The target is enoyl-CoA hydratase from Emiliania huxleyi.

Target sequence: MILHLFTEVAGGVALITLAMPERKNALSVELVNALGDHLAAAASDDDVRVVVLSNEGNTFCAGADLSGRSTAAPRHSLVSVLDAIVECPKPVVGRVAGHCMGGGVGLAAALDVSVDELVGKLVRGGPKALAASKQLVARVPQMSREEAFDWAAPLSQQLFHSDEAKEGIAAFKERRDAAWVPA

Starting minibinder sequence: GSDNISITAFFILLILFIVYPELGIKSILKFLKEMKDQGFEDEGIDFDMDEDELEEIFEDEDKKEEFVNKLMKLYRKLVDEQAEKSLFFNN

Structure prediction before any mutation:
Amino acid sequence: MILHLFTEVAGGVALITLAMPERKNALSVELVNALGDHLAAAASDDDVRVVVLSNEGNTFCAGADLSGRSTAAPRHSLVSVLDAIVECPKPVVGRVAGHCMGGGVGLAAALDVSVDELVGKLVRGGPKALAASKQLVARVPQMSREEAFDWAAPLSQQLFHSDEAKEGIAAFKERRDAAWVPA
Amino acid sequence: GSDNISITAFFILLILFIVYPELGIKSILKFLKEMKDQGFEDEGIDFDMDEDELEEIFEDEDKKEEFVNKLMKLYRKLVDEQAEKSLFFNN
């Protein structure tokens, strides 16, 4: 059996690894289908706070597979996978042997930062706060000024009154990790 | 003049201050310094706050809510004023 990719979940991180290094992880129908399926599973998994896209071999992704050799029916497209990454309520970052390539909107500035260090910081953020921040990055640039404030102000107020915000205060006062930080 | 913090960045800064003080307090300090350097004044906000003062605000739910609301009003005013200046200079 040929695995196109696999996912390991530990410490709040879903590590999705592209596993076709002999084809430089080209985006075949099979690989795109598996990536879409694994992203959807990670997005809904309550044990997952951060998604990391990584690869076997020396190439993260060589681009579209133009060989025409796929026999599988498409379940996902490249566009739908990119949409899933954007709409995922969790951060999605790339990890490549000291280089970060890939799919998270708004993470280009972190490409020179160690993925392990970045992930350690992201898992310490509250899950509702991270989801809200990702939605702000994705949605506010498409809004007028008035629309942005009308949409974002209630979002911040809901977060302010949340159990997550109360836990953030309590953990800070007690000089401990918040309850959502993995062990 | 320097550009103002974008609306996206501002609300991310508020979210960080609401739940994640390690980054939120430092981000607020940088925001207040930038506002002061641009010459902005507001009677309800001390732009010279230090880290200890912001930690006290973060730990008190009522003070934190009042501060967040003041920041939102201040930033909304700043963004509205920038939009008005841009309209005048584009003619």
């Amino acid at each position: 059996m040929i695995l196109h990719l696999f996912t390991e979940v530990a410490g709040g991180v879903a590590l999705i690894t592209l596993a076709m290094p002999e084809r430089k992880n080209a985006l075949s129908v099979e690989l795109v289908n598996a990536l879409g399926d694994h992203l959807a599973a990670a997005a809904s998994d309550d044990d997952v706070r951060v998604v990391v896209l990584s690869n076997e071999g020396n190439t993260f992704c060589a681009g579209a597979d133009l060989s025409g050799r796929s026999t599988a029916a498409p379940r996902h497209s490249l566009v739908s996978v990119l949409d899933a990454i954007v709409e995922c309520p969790k951060p999605v970052v790339g990890r490549v042997a000291g280089h970060c390539m890939g799919g998270g909107v708004g993470l280009a500035a972190a490409l020179d930062v160690s993925v392990d260090e970045l992930v350690g910081k992201l898992v310490r953020g509250g899950p509702k706060a991270l989801a809200a921040s990702k939605q702000l990055v994705a949605r506010v640039p498409q809004m007028s000024r008035e629309e942005a404030f009308d949409w974002a102000a209630p979002l911040s107020q809901q977060l302010f009154h949340s159990d997550e915000a109360k836990e953030g205060i309590a953990a800070f006062k007690e000089r401990r990790d918040a309850a959502w930080v993995p062990a | 003049g320097s550009d103002n913090i974008s609306i996206t960045a501002f609300f991310i800064l508020l979210i960080l201050f609401i739940v994640y003080p390690e980054l939120g307090i430092k981000s607020i300090l940088k925001f207040l310094k930038e506002m002061k350097d641009q010459g902005f004044e507001d009677e309800g906000i001390d732009f010279d706050m230090d880290e200890d003062e912001l930690e006290e605000i973060f730990e008190d739910e009522d003070k934190k809510e009042e501060f967040v609301n003041k920041l939102m009003k201040l930033y909304r005013k700043l963004v509205d004023e920038q939009a008005e200046k841009s309209l005048f200079f584009n003619n």

All structures and outcomes described here are computed predictions, and none has been measured.

## Trial 1: T8I

Binder T8, in helix 1, lies against target L136, V137 and V140. With T8I, predicted affinity is essentially unchanged, and the starting design remains the current lead. Isoleucine keeps these contacts and reaches target P141, but the binder shifts, bringing its L23 onto target K121 and taking its K64 off target I169. The gains and losses may cancel.

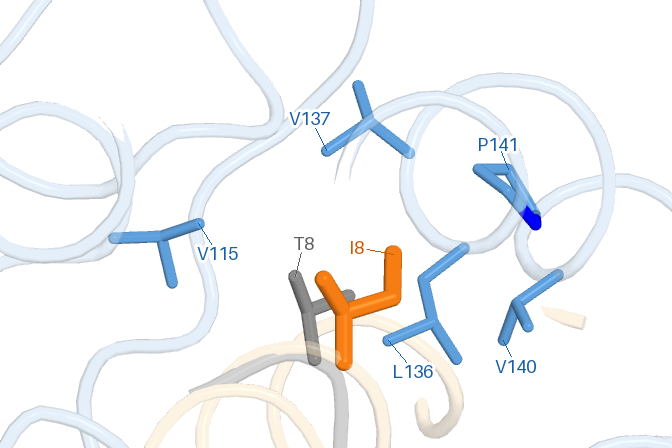
T8I near target L136, V137, V140 and P141, with the old binder laid onto the new pose (old side chain gray, new orange, target residues blue). Here and below, any dashes link polar atoms that lie close in one sampled model; a bond that most other predictions lack is treated as absent in the text.

## Trial 2: L23E/F40A

Neither binder L23, in helix 2, nor F40, in a loop, touches the target consistently. Predicted affinity is higher with L23E/F40A, and both mutations are carried forward. The new residues also lack stable contacts, so the interface does not explain the gain, and neither mutation can be credited alone.

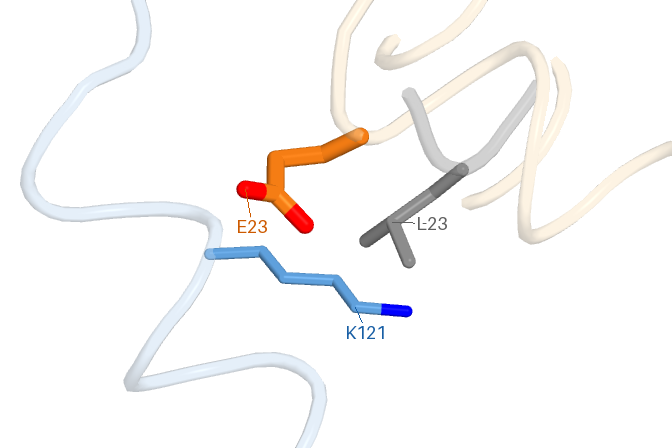
L23E beside target K121.

## Trial 3: I7A/E23Q/E65P

Binder I7 sits among target V140, R145, A148 and F149, while binder E23 has no regular partner and E65, in helix 4, meets target F160. I7A/E23Q/E65P gives much lower predicted affinity and is discarded. The binder can no longer be placed reliably. Alanine probably underfills the site of I7, and proline may disrupt helix 4, but the effects cannot be separated.

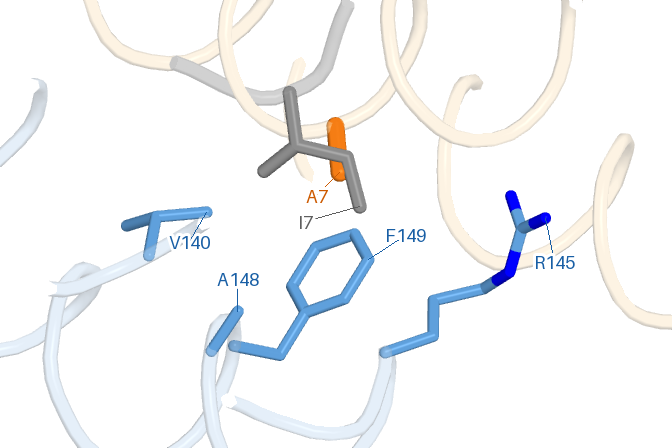
I7A among target V140, R145, A148 and F149.

## Trial 4: A9I/I25W

Binder A9, in helix 1, makes no lasting contact, and I25, in helix 2, only grazes target F172. With A9I/I25W, predicted affinity is higher, and this variant becomes the current lead. I9 reaches target V113, whereas W25 has no consistent partner. Binder Y20 gains contact with target G168 and a hydrogen bond to the target A178 backbone, although binder F58 and E59 lose contacts. Added nonpolar contact and a better seated Y20 may both contribute.

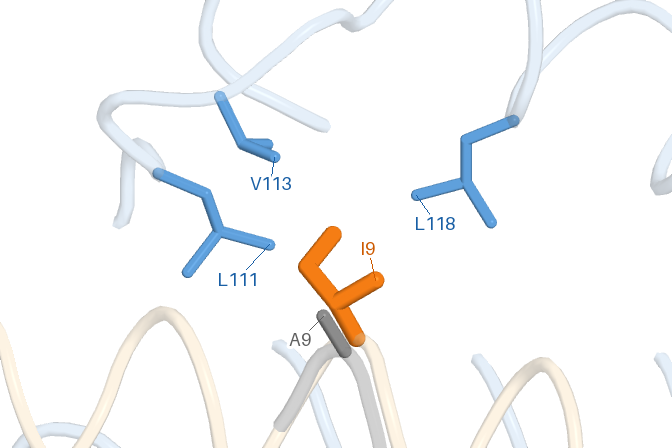
A9I near target L111, V113 and L118.

## Trial 5: E59H/E65M

E59H/E65M replaces two binder glutamates: E59, in helix 3, which brushes target K173, and E65, which rests against target F160. Predicted affinity is far lower, so both glutamates stay. The variant has no dependable binding orientation from which to read contacts. Losing negative charge near target K173 is one possible cause.

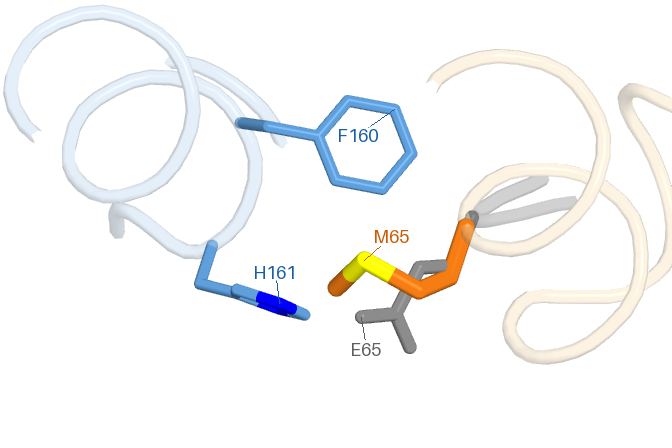
E65M beside target F160 and H161.

## Trial 6: V19T

Binder V19, at the end of helix 1, contacts target A129, L159, E164, A165 and W180. The single mutation V19T yields higher predicted affinity and joins the current lead. Threonine retains L159, E164 and A165 but loses A129 and W180. Its similar shape and added hydroxyl may suit the partly polar surroundings of E164, though no new hydrogen bond appears to support this.

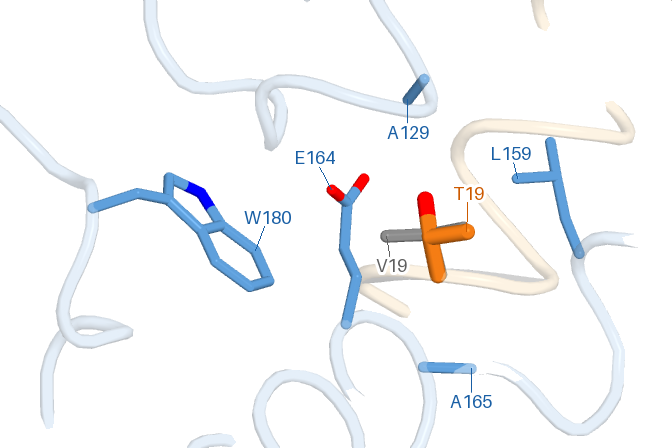
V19T among target A129, L159, E164, A165 and W180.

## Trial 7: K30L/Y75N

Binder K30, in helix 2, forms a salt bridge with target E117, and binder Y75, in helix 4, lies against target F149. K30L/Y75N makes predicted affinity much lower and is not kept. L30 has no stable contact, while N75 still meets F149, and binder I15 and I18 lose target S156. The missing salt bridge and the exchange of an aromatic ring for a small amide are both plausible costs.

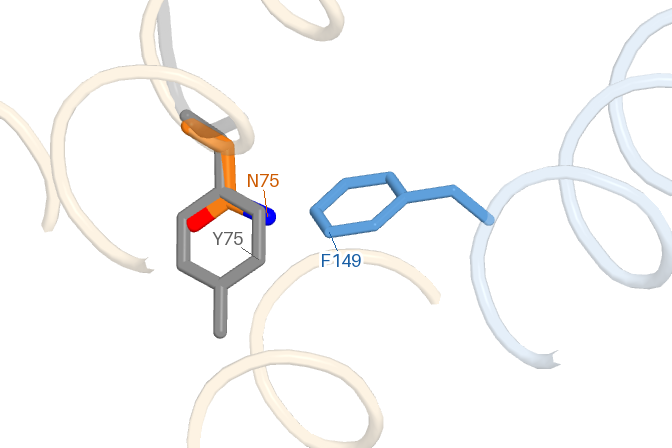
Y75N beside target F149, with the old binder laid onto the new pose.

## Trial 8: E22P/E23D/R76I

In the current lead, binder E23 now forms salt bridges with target K121 and R124. Binder E22 touches target F172, and binder R76 touches target F149. Predicted affinity is far lower for E22P/E23D/R76I, which is dropped. P22 and I76 keep those aromatic partners, but D23 loses the salt bridges, probably because aspartate is too short. Binder Y20 also loses its hydrogen bond, perhaps because the nearby proline alters the backbone.

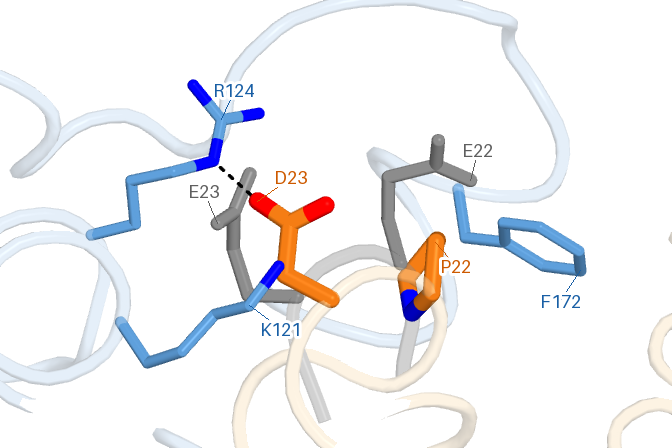
E23D and E22P near target K121, R124 and F172.

## Trial 9: I18Y/Y20E/E65F

Binder I18 contacts target S156 and F160, and binder E65 also meets F160. The binder's loop residue Y20 lies against target R124, G168, A178, W180 and V181, with a hydrogen bond to the A178 backbone. After I18Y/Y20E/E65F, predicted affinity is much lower, and the current lead stands.

The binder shifts: Y18 hydrogen-bonds to target E164, F65 moves onto target Q157 and H161, and E20 holds no persistent contact. The new interactions apparently fail to make up for the vacated tyrosine site and the displacement of helix 1.

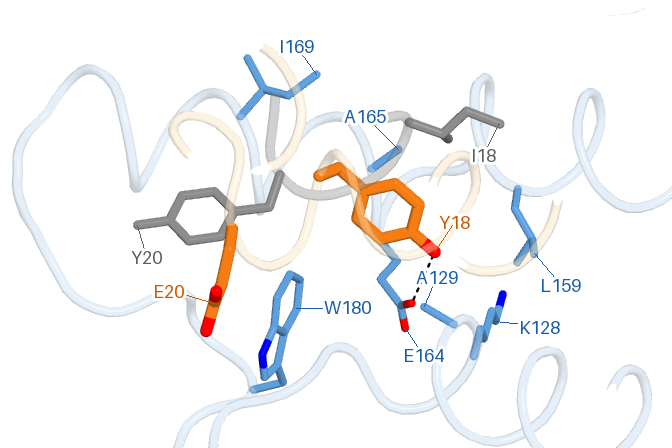
I18Y and Y20E near target A129, L159, E164, I169 and W180, with the old binder laid onto the new pose.

## Trial 10: D3S/F11M

In binder helix 1, D3 has no regular partner, whereas F11 nestles among target L136, F149, A152 and A153. D3S/F11M has far lower predicted affinity and is set aside. Its position on the target is too uncertain to assign contacts. F11M is the likelier cause, since a flexible methionine may not fill this hydrophobic site as a rigid ring does.

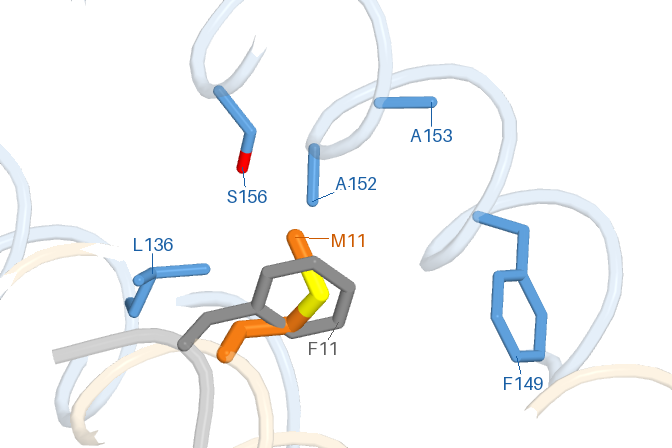
F11M among target L136, F149, A152, A153 and S156.

## Trial 11: E23R/L54D/E61Q

Binder E23 pairs with target K121 and R124, binder L54 leans on target F172, and binder E61 skims target F160 and H161. Predicted affinity is much lower with E23R/L54D/E61Q, and none of the mutations is retained. R23 puts positive charge close to target R124, D54 keeps only marginal contact with F172, and Q61 settles against F160. Charge repulsion and poorer nonpolar cover of F172 are the likely penalties.

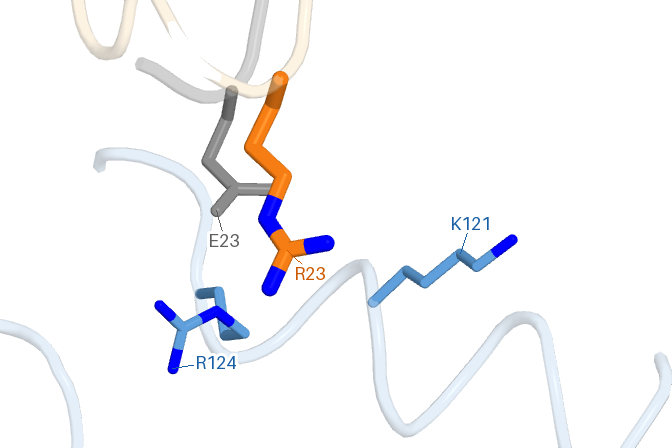
E23R beside target K121 and R124.

## Trial 12: I5V/F11Q

I5V/F11Q alters binder I5, which has no consistent contact, and F11, which occupies the site lined by target L136, F149, A152 and A153. The result is far lower predicted affinity, leaving the current lead in place. No reliable complex emerges. Putting a polar amide into the nonpolar site probably matters more than trimming I5.

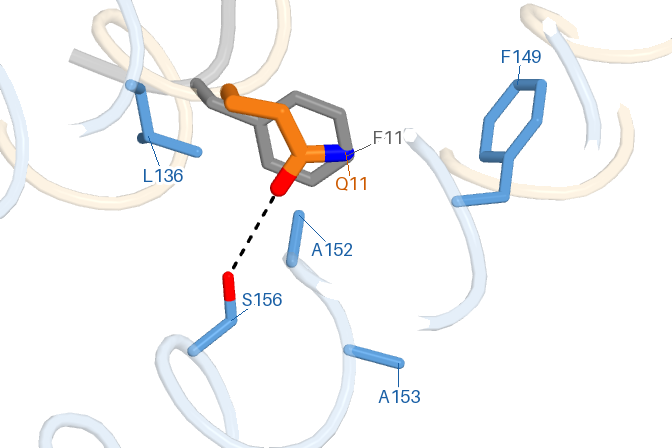
F11Q among target L136, F149, A152, A153 and S156.

## Trial 13: F58H/Y75E

Binder F58, in helix 3, contacts target I169 and makes a backbone hydrogen bond to target K173, while binder Y75 adjoins target F149. For F58H/Y75E, predicted affinity is much lower, and the pair is rejected. H58 and E75 still touch I169 and F149, respectively, but the hydrogen bond is gone and binder I15, T19 and Y20 lose contacts. Both replacements are more polar, which probably suits these hydrophobic partners poorly.

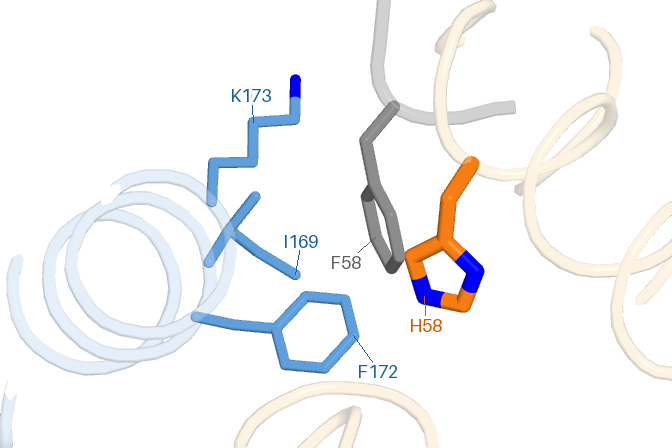
F58H near target I169, F172 and K173.

## Trial 14: F11L/R76Y

Binder F11 and R76 both touch target F149, and F11 also meets target L136, A152 and A153. Predicted affinity is far lower with F11L/R76Y, which is not carried forward. The binding geometry becomes uncertain. Leucine is nonpolar, so hydrophobicity alone may not suffice at position 11. The results with methionine, glutamine and leucine all fit a need for the ring's size and shape, although each comes with a second mutation.

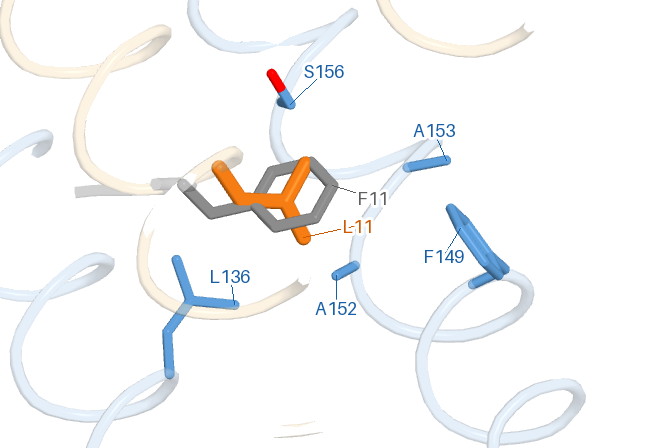
F11L among target L136, F149, A152, A153 and S156.

## Trial 15: D3S/I9F/Y20Q

Binder D3 and I9 have no stable contacts in the current lead, while Y20 lies among target R124, G168, A178, W180 and V181. D3S/I9F/Y20Q leads to much lower predicted affinity and is discarded. The binder shifts and F9 reaches target V93, but Q20 only brushes target K121, R124 and G125. As with glutamate in trial 9, a polar side chain seems unable to replace the tyrosine ring and its hydrogen bond.

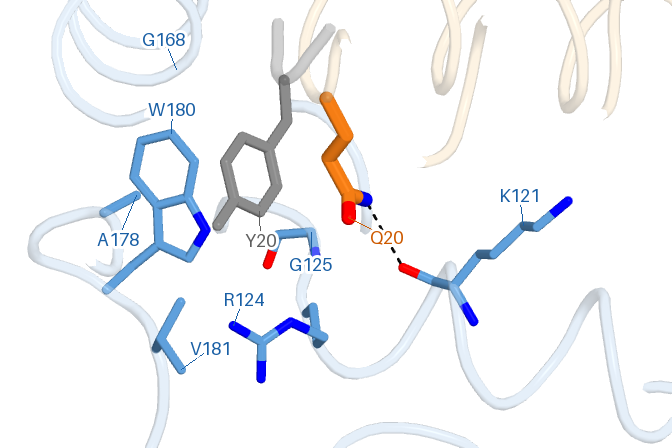
Y20Q near target K121, R124, G125, G168, A178 and W180.

## Trial 16: F58I/M72L/V79L

Binder F58 meets target I169 and has a backbone hydrogen bond to target K173. In binder helix 4, M72 grazes target A153 and S156, and V79 touches target R145. Predicted affinity is higher with F58I/M72L/V79L, which becomes the current lead.

I58 loses the hydrogen bond but contacts target I169 and F172, L79 spans target R145 and F149, and L72 has no lasting contact. Binder I5 and I9 also reach target L111. A better nonpolar fit is a reasonable explanation, though no mutation is tested alone.

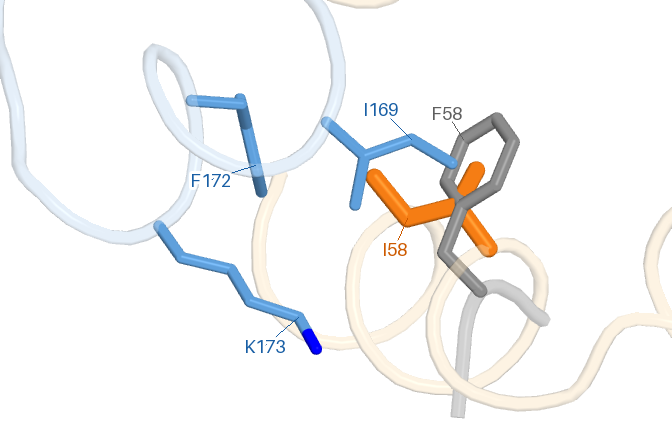
F58I near target I169, F172 and K173.

## Trial 17: I12L/E55D

Binder I12 contacts target L122, S133 and L136. Binder E55 lies against target F172 and forms a salt bridge with target R175. With I12L/E55D, predicted affinity is far lower, so the current lead is retained. L12 trades target L122 for L107, and binder I5, T8 and I15 lose contacts. D55 loses the salt bridge and scarcely reaches F172. Both mutations preserve chemical class, which suggests that branching, reach or both matter here.

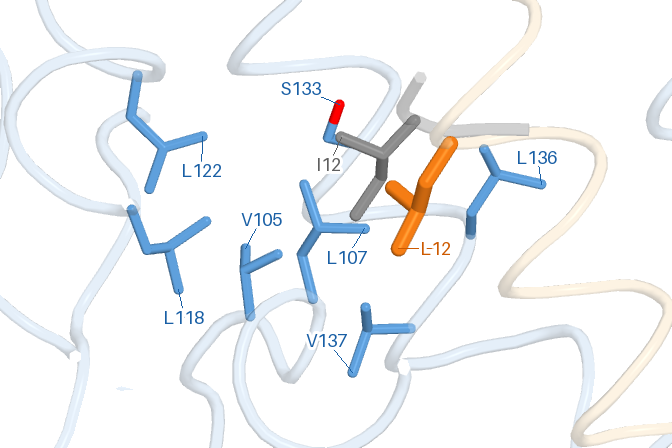
I12L among target L107, L122, S133 and L136.

## The final design

The best design is that of trial 16, which carries A9I/V19T/L23E/I25W/F40A/F58I/M72L/V79L. Its predicted affinity is much higher than that of the starting design, and its interface is modelled with confidence.

Final sequence: GSDNISITIFFILLILFITYPEEGWKSILKFLKEMKDQGAEDEGIDFDMDEDELEEIIEDEDKKEEFVNKLLKLYRKLLDEQAEKSLFFNN

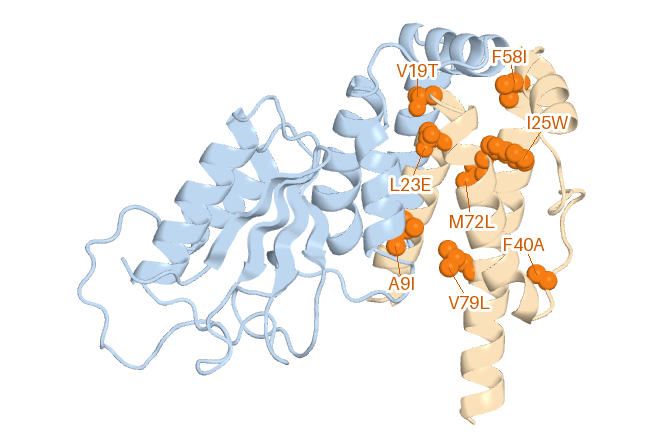
The whole final complex, with the target pale blue, the binder pale orange and side chains that differ from the start as orange spheres.

## What the predictions favor

The predictions favor a largely nonpolar helix 1 as the core of the interface. Binder I7 and F11 adjoin target F149, F11 and I12 meet target L136, and I15 and I18 cover target L159. Phenylalanine appears preferred at position 11 and isoleucine at 7 and 12. At position 19, threonine is favored over valine, the only gain traced to a single mutation. Tyrosine suits position 20, where it lies against target W180 and hydrogen-bonds to the target A178 backbone.

Helices 3 and 4 extend the nonpolar surface, with binder L54 and I58 against target F172, and binder Y75 and L79 against target F149. Complementary charges surround these patches: binder E23 pairs with target K121 and R124, binder K30 with target E117, and binder E55 with target R175. Binder R76 and D80 likewise pair with target E146 and R145, respectively.

The changes to avoid are inferred from combined mutations. The predictions disfavor removing the rings at binder positions 11 and 20, shrinking I7, and making positions 54, 58 or 75 more polar. They also disfavor shortening E23 or E55 to aspartate, removing or reversing paired charges, and, less clearly, replacing E65 or introducing proline into the helices.